Q: The target is leucyl/phenylalanyl-tRNA--protein transferase from Bacteroidota: MAVYRLPDEIVFPDPREAEPDGLLAIGGDYSTERMLLAYDNGIFPWFQYKGEIYWYATNPRMVVFPDKYRPNHGLRRFLKNCPYRLTINQNFEEVINQCAKTKRKEKGTWINQKYKKAFIELHKLGYAVSIEAWLGDELAGGLYGIIAGPGFTGESMFSLHPNASKVAFHQLVMLARHLNWRFIDAQQDTPHMQTLSGELIPFDEFYSMLTL

The starting design is a 64-residue minibinder: MRSPSAALAELRAALARGEPDRAQDIIRRYGFEEVEIGGRRREVLRPEFVRPVRALREMFSDRF

Here is the predicted structure of the unmutated complex.
Amino acid sequence: MAVYRLPDEIVFPDPREAEPDGLLAIGGDYSTERMLLAYDNGIFPWFQYKGEIYWYATNPRMVVFPDKYRPNHGLRRFLKNCPYRLTINQNFEEVINQCAKTKRKEKGTWINQKYKKAFIELHKLGYAVSIEAWLGDELAGGLYGIIAGPGFTGESMFSLHPNASKVAFHQLVMLARHLNWRFIDAQQDTPHMQTLSGELIPFDEFYSMLTL
Amino acid sequence: MRSPSAALAELRAALARGEPDRAQDIIRRYGFEEVEIGGRRREVLRPEFVRPVRALREMFSDRF
């Protein structure tokens, strides 16, 4: 295993060589070509510090399979009289803005201006997608991510009102079923994703699905 | 000029003092070595620096 400093060439090391915590490479940029190469190989940019991007490939990988997803009892009850209107791609930039500034406990946001500009470009090109949950005219919650191979890689989500991000995620699963996406990639094992039918799979299994 | 072991000690101290800017400078300047892989020269993070870099990650929110 080795952590690479990325050269100017648009390349990545084999993501299966990542460190146990997922660290794979340091450096590079947010150019469209590099971003697409990364996501198509199960590699994602996480944080940036002093101009250096830290690239990860987590193992095991947290994923949600659209056909196995089940909202828990509380979410099913909430959905019965859901106050939110759901849209797709209606305000991608505001979704990212809200993800960047939503409270993070004592941690800083990893979403900086260069990353945001790159994802807005990916959205204009048709690769990145947002889902919005509206309460009247207010953006109550949402999520965004990028199409990767036969699936979708989620980047971030936010909630300003009860269950708004979970409702947006429910809509993401419905979209994934309609489009026959094989997976929703969530990268990390978190309690939040566990409540949304997240399961950990070996990276090799994820990578095989991604690169078919 | 610092040795890799001296740089690692300074990195650990900078992280313990909550000085992430200093820690990143140390990683950038001293954390990499040139190796040959598949006939190409590549810069790789020295193995002893991998675990201290985790402290930088913990400063940032989770992803999805």

How does it sit?

A: Its second strand pairs with the target's Val3 and Arg5, its second and third helices lie against an aromatic patch, and its tail reaches the target's Trp110, Glu155 and Met157. All structures and binding effects here are model predictions, which experiments might contradict.

Q: Binder Glu43, in the second strand, pairs backbones with target Arg5 and forms a salt bridge to it. Is E43Q harmful or helpful to the complex?

A: Very helpful, by prediction, so this becomes the working design. Gln43 keeps the pairing and replaces the salt bridge with a hydrogen bond, while target Tyr49 switches from binder Asp21 to binder Leu56. These contacts don't readily explain so large a gain.

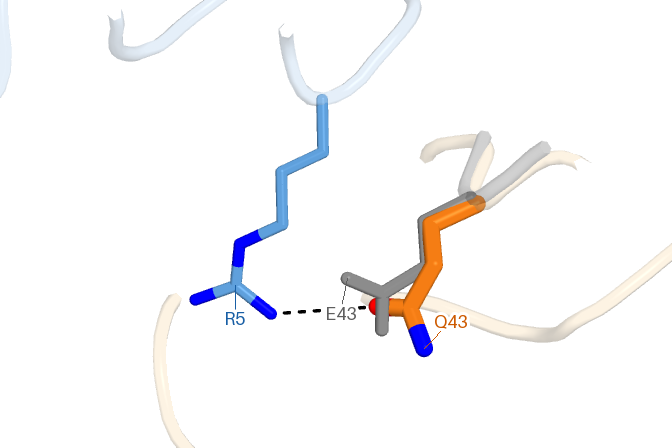
E43Q beside target Arg5, with the old side chain gray, the new one orange and the target blue. Throughout, dashed lines are the polar contacts of just the one model drawn; the text goes by what most predictions agree on, which may be fewer bonds.

Q: Binder Ile37, in the first strand, rests on target Tyr4. Could I37E weaken the interaction?

A: Unlikely; it is predicted to stay similar, and the change is not kept. Glu37 still lies against Tyr4 and adds a hydrogen bond, perhaps offsetting the loss of hydrophobic surface.

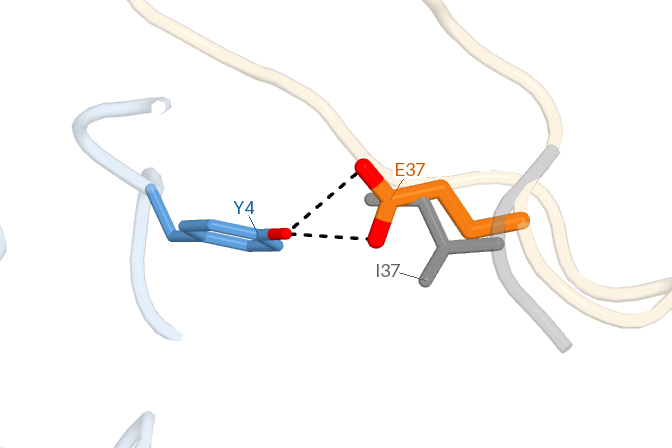
I37E beside target Tyr4.

Q: Binder Arg28, in the second helix, only grazes target Arg5 and Glu52. Does R28D enhance affinity over the working design?

A: Yes, predicted affinity is enhanced, and the change stays. Asp28 gains a backbone-mediated hydrogen bond with Arg5 and touches Glu52 despite their like charges. Removing a positive charge near Arg5 may help.

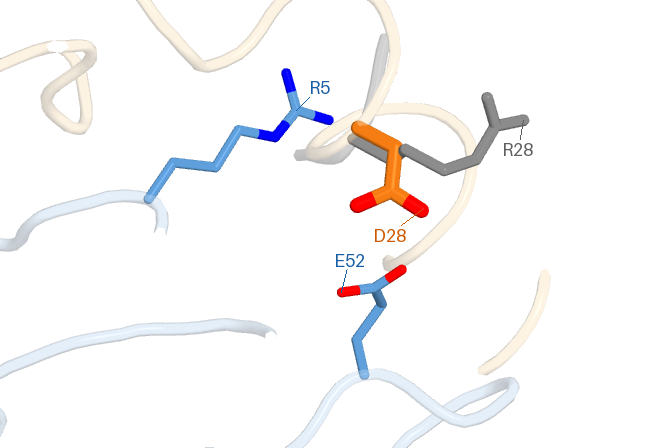
R28D with target Arg5 and Glu52.

Q: Binder Pro20, in the second helix, touches target Tyr49, and binder Arg42, in the second strand, touches target Tyr4. What do P20L and R42V together do to the interaction?

A: They loosen it in the model and are dropped. Both new residues keep their partners, but the third helix loses contacts with target Tyr49 and Tyr54, possibly outweighing gains elsewhere. Neither change can be blamed alone.

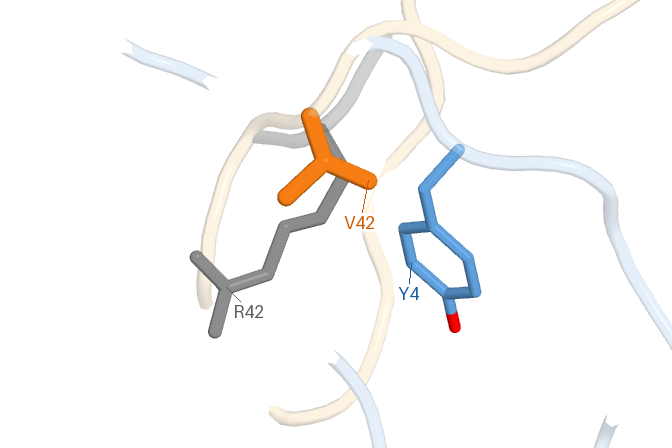
R42V beside target Tyr4.

Q: Phe60, in the binder's tail, nestles among target Phe47, Tyr49, Thr109 and Trp110. Evaluate the effect of F60V on affinity.

A: Computed affinity decreases sharply, so the working design stands. Val60 reaches only Phe47 and Tyr49. The smaller side chain probably leaves a gap by Thr109 and Trp110 that nothing in this design makes up for.

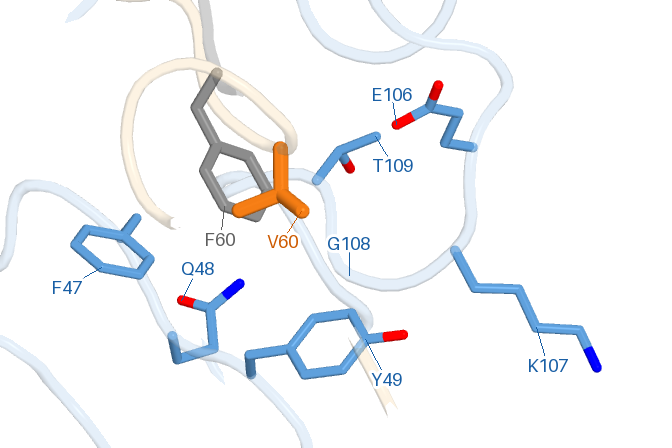
F60V with target Phe47, Tyr49 and Thr109.

Q: Binder Val50, in the third helix, leans on target Glu19. Does the V50P variant hold on more tightly?

A: Seemingly not; its predicted grip loosens greatly, and valine stays. Pro50 still touches Glu19, so the contacts don't explain the drop. Proline restricts the backbone and may strain the helix.

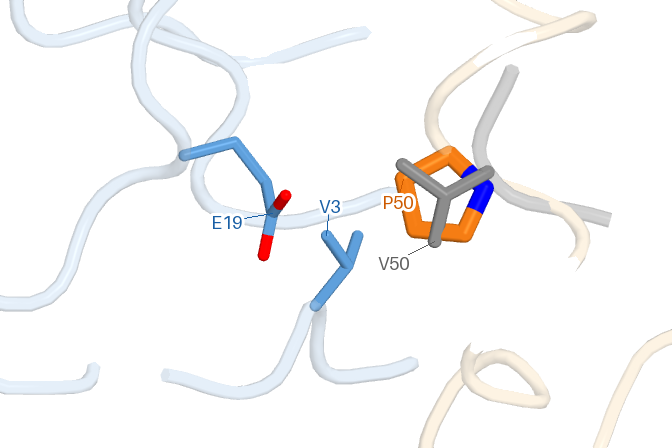
V50P with target Val3 and Glu19.

Q: In the binder's first strand, Phe32 touches target Arg5 and Ile26, and Ile37 touches target Tyr4. Is F32W with I37R harmful or helpful?

A: Helpful, the model suggests, and both are carried forward. Trp32 now also reaches Tyr4, while Arg37 keeps its Tyr4 contact and forms a salt bridge with target Glu17. The broader ring, the charge pair or both could be responsible.

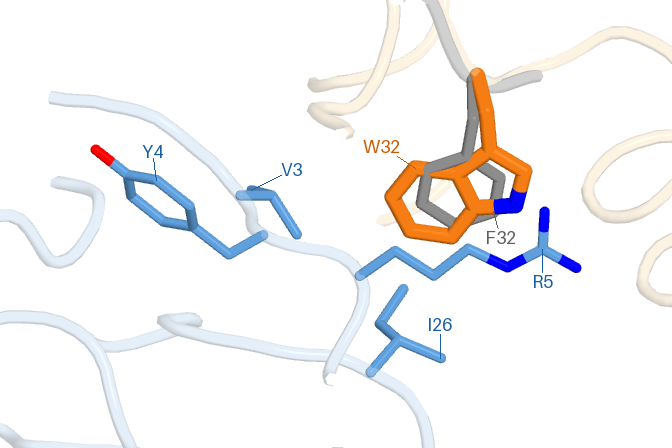
F32W with target Tyr4, Arg5 and Ile26.

Q: Binder Pro20 touches target Tyr49, and binder Gln24 hydrogen-bonds to target Tyr54. The binder's terminal Phe64 fills a target pocket including Leu143, Met157 and Phe169. Could P20W, Q24L and F64L weaken the interaction?

A: Yes, they are expected to weaken it, and none is kept. Trp20 still touches Tyr49, but Leu24 cannot make the side-chain hydrogen bond. Leu64 loses Leu143, Phe169 and a backbone bond to target Glu155. An underfilled pocket is one plausible contributor.

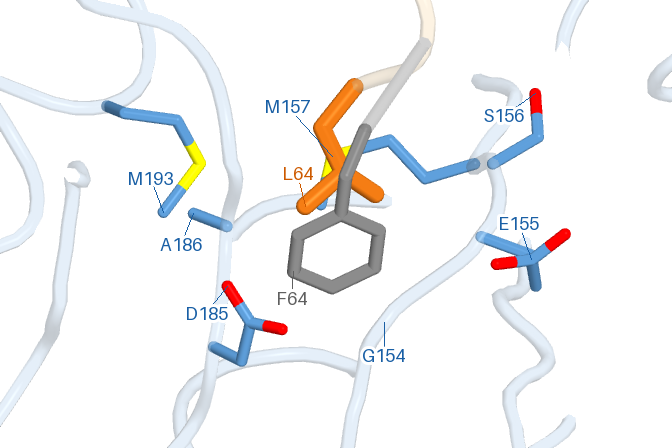
F64L with target Glu155, Met157, Ala186 and Met193.

Q: Binder Phe60 sits by target Phe47 and Trp110. Binder Arg63 lies against target Phe44, Trp46 and Trp110 and forms a salt bridge with target Glu155. Does F60Y with R63Y enhance affinity?

A: No, predicted affinity is greatly diminished, and both are discarded. The model cannot place this binder reliably, so its contacts are unknown. Losing arginine's charge may matter, as may the added hydroxyl at binder position 60.

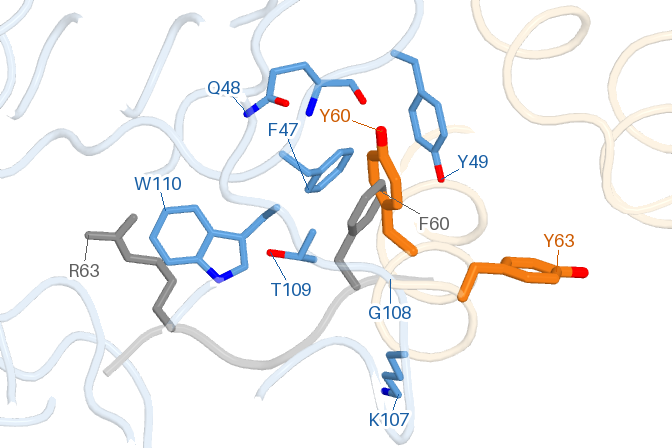
R63Y and F60Y laid onto the earlier design's pose, with target Phe47, Tyr49 and Trp110.

Q: Binder Asp28 sits near the like-charged target Glu52. In the binder's tail, Phe60 touches target Phe47, Tyr49, Thr109 and Trp110, and Ser61 meets target Trp46, Lys103 and Gly108. Say what D28S, F60V and S61E do together.

A: They tighten the modelled interaction, and all join the working design. Ser28 removes the charge clash, and Val60 touches only Phe47. Glu61 adds a backbone hydrogen bond to Trp110 and lies along target Lys107 to Thr109. Since F60V alone hurt earlier, its companions may compensate, perhaps with Glu61 engaging the stretch that valine leaves.

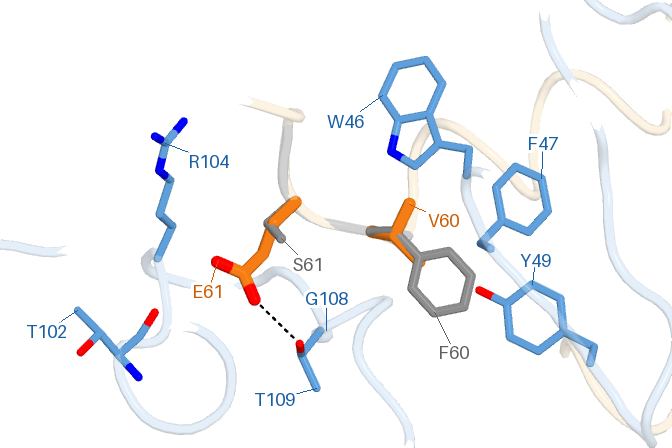
S61E and F60V with target Trp46, Phe47, Gly108 and Thr109.

Q: Binder Asp21, in the second helix, touches target Lys50. How does D21I affect affinity?

A: No discernible effect is predicted, so aspartate stays. Ile21 touches both Lys50 and target Tyr49, which suggests that neither the charge nor the extra contact is decisive here.

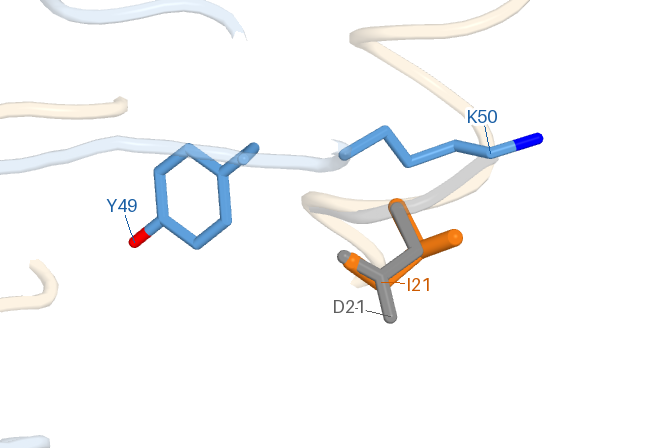
D21I with target Tyr49 and Lys50.

Q: Binder Arg54, in the third helix, forms a salt bridge with the target's Asp21. Does the R54E variant hold on more tightly?

A: Seemingly not; its computed grip stays similar, and arginine remains. Glu54 still touches that aspartate despite the like charge, so the salt bridge probably contributes little.

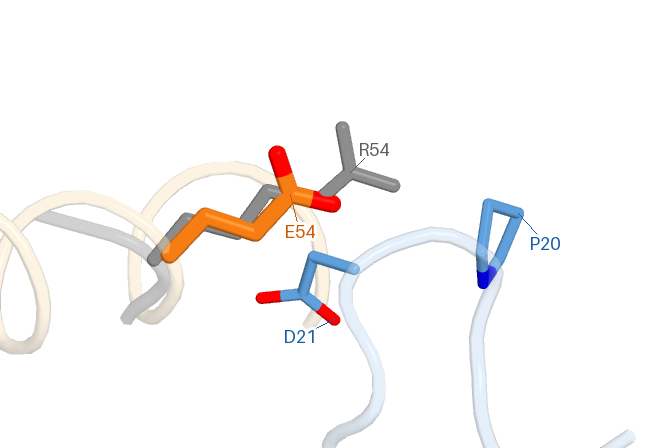
R54E with target Pro20 and Asp21.

Q: In the binder's second strand, Arg40 has no lasting partner and Val44 touches target Ala2 and Tyr4. Binder Arg63 bonds to target Pro45, Glu155, Gln187 and Gln188. Are R40N, V44F and R63L harmful or helpful?

A: Very harmful in the prediction, so none is adopted. The binder shifts: its Asn40 stays unengaged, its Phe44 keeps valine's partners, and its Leu63 makes no stable contact. Losing the arginine's network is the likeliest cause, though that change isn't isolated.

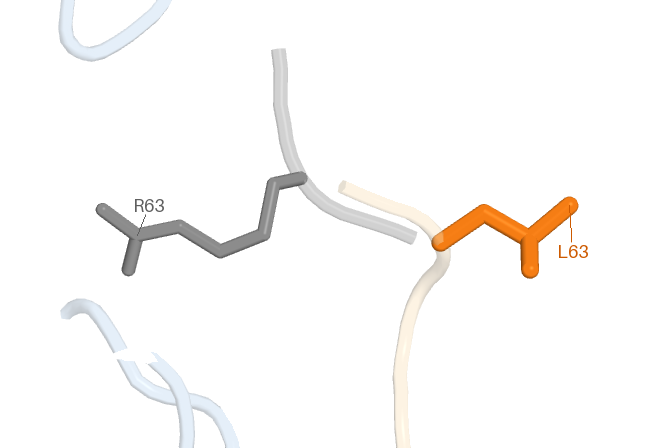
R63L with the old binder laid onto the new pose and no target residue close enough to draw.

Q: Binder Leu45, in the second strand, rests on target Val3 and pairs with its backbone. Could L45E weaken the interaction?

A: Yes, severe weakening is predicted, and leucine stays. No trustworthy placement emerges for this design. A charge is probably costly in this hydrophobic spot.

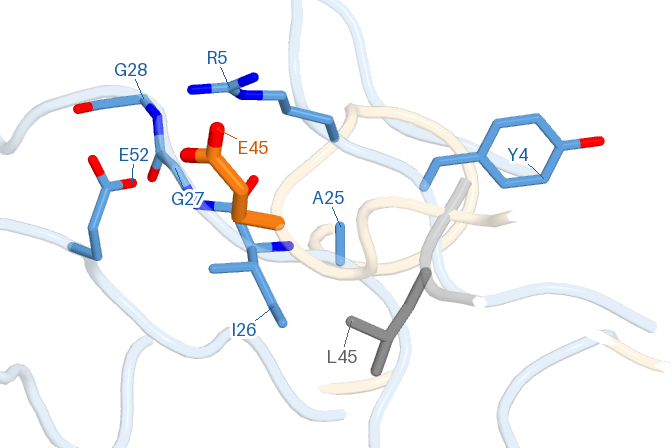
L45E laid onto the earlier design's pose, with target Tyr4, Arg5, Ile26 and Glu52.

Q: Binder Gln43 and Leu45 pair with target Arg5 and Val3, respectively. Does Q43R with L45I enhance affinity over the working design?

A: No, predicted affinity is comparable, and neither is kept. Arg43 brings a like charge near Arg5, and Ile45 additionally touches target Ile26. Both backbone pairings survive, which may be why little changes.

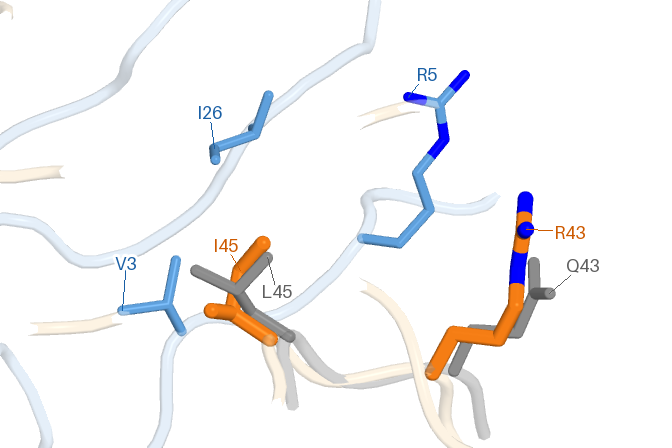
Q43R and L45I with target Val3, Arg5 and Ile26.

Q: Which design comes out best?

A: The one carrying R28S, F32W, I37R, E43Q, F60V and S61E. It is predicted to bind far better than the start, with a confidently modelled interface: MRSPSAALAELRAALARGEPDRAQDIISRYGWEEVERGGRRRQVLRPEFVRPVRALREMVEDRF

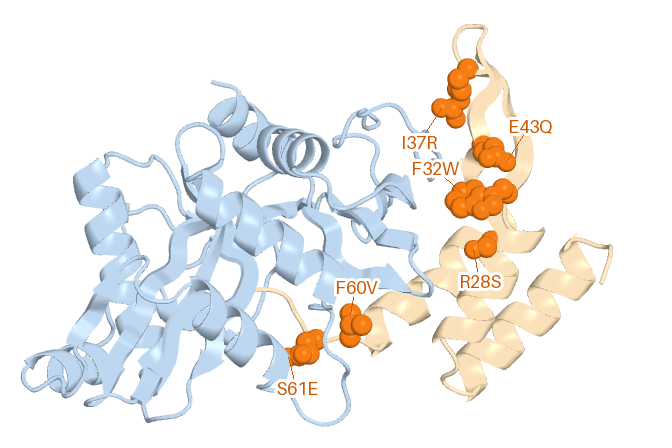
The final complex, with the target pale blue, the binder pale orange and side chains that differ from the start as orange spheres.

Q: What does this target want from a binder?

A: The predictions favor a paired strand and an anchored tail. Along target Val3 to Arg5, they prefer glutamine over glutamate at binder position 43 and a hydrophobic side chain at 45, with binder Trp32 and Arg37 together against target Tyr4.

In the binder's tail, they favor Arg63 for its salt bridge and hydrogen bonds and Phe64 for filling the pocket, though both lessons come from combined changes. Binder position 60 does better with phenylalanine than valine as a lone change, but valine is tolerated alongside Ser28 and Glu61.

Elsewhere on the binder, a small polar residue appears to suit position 28, while 21 and 54 seem tolerant. The predictions argue against proline at 50, glutamate at 45 and designs that give up Arg63.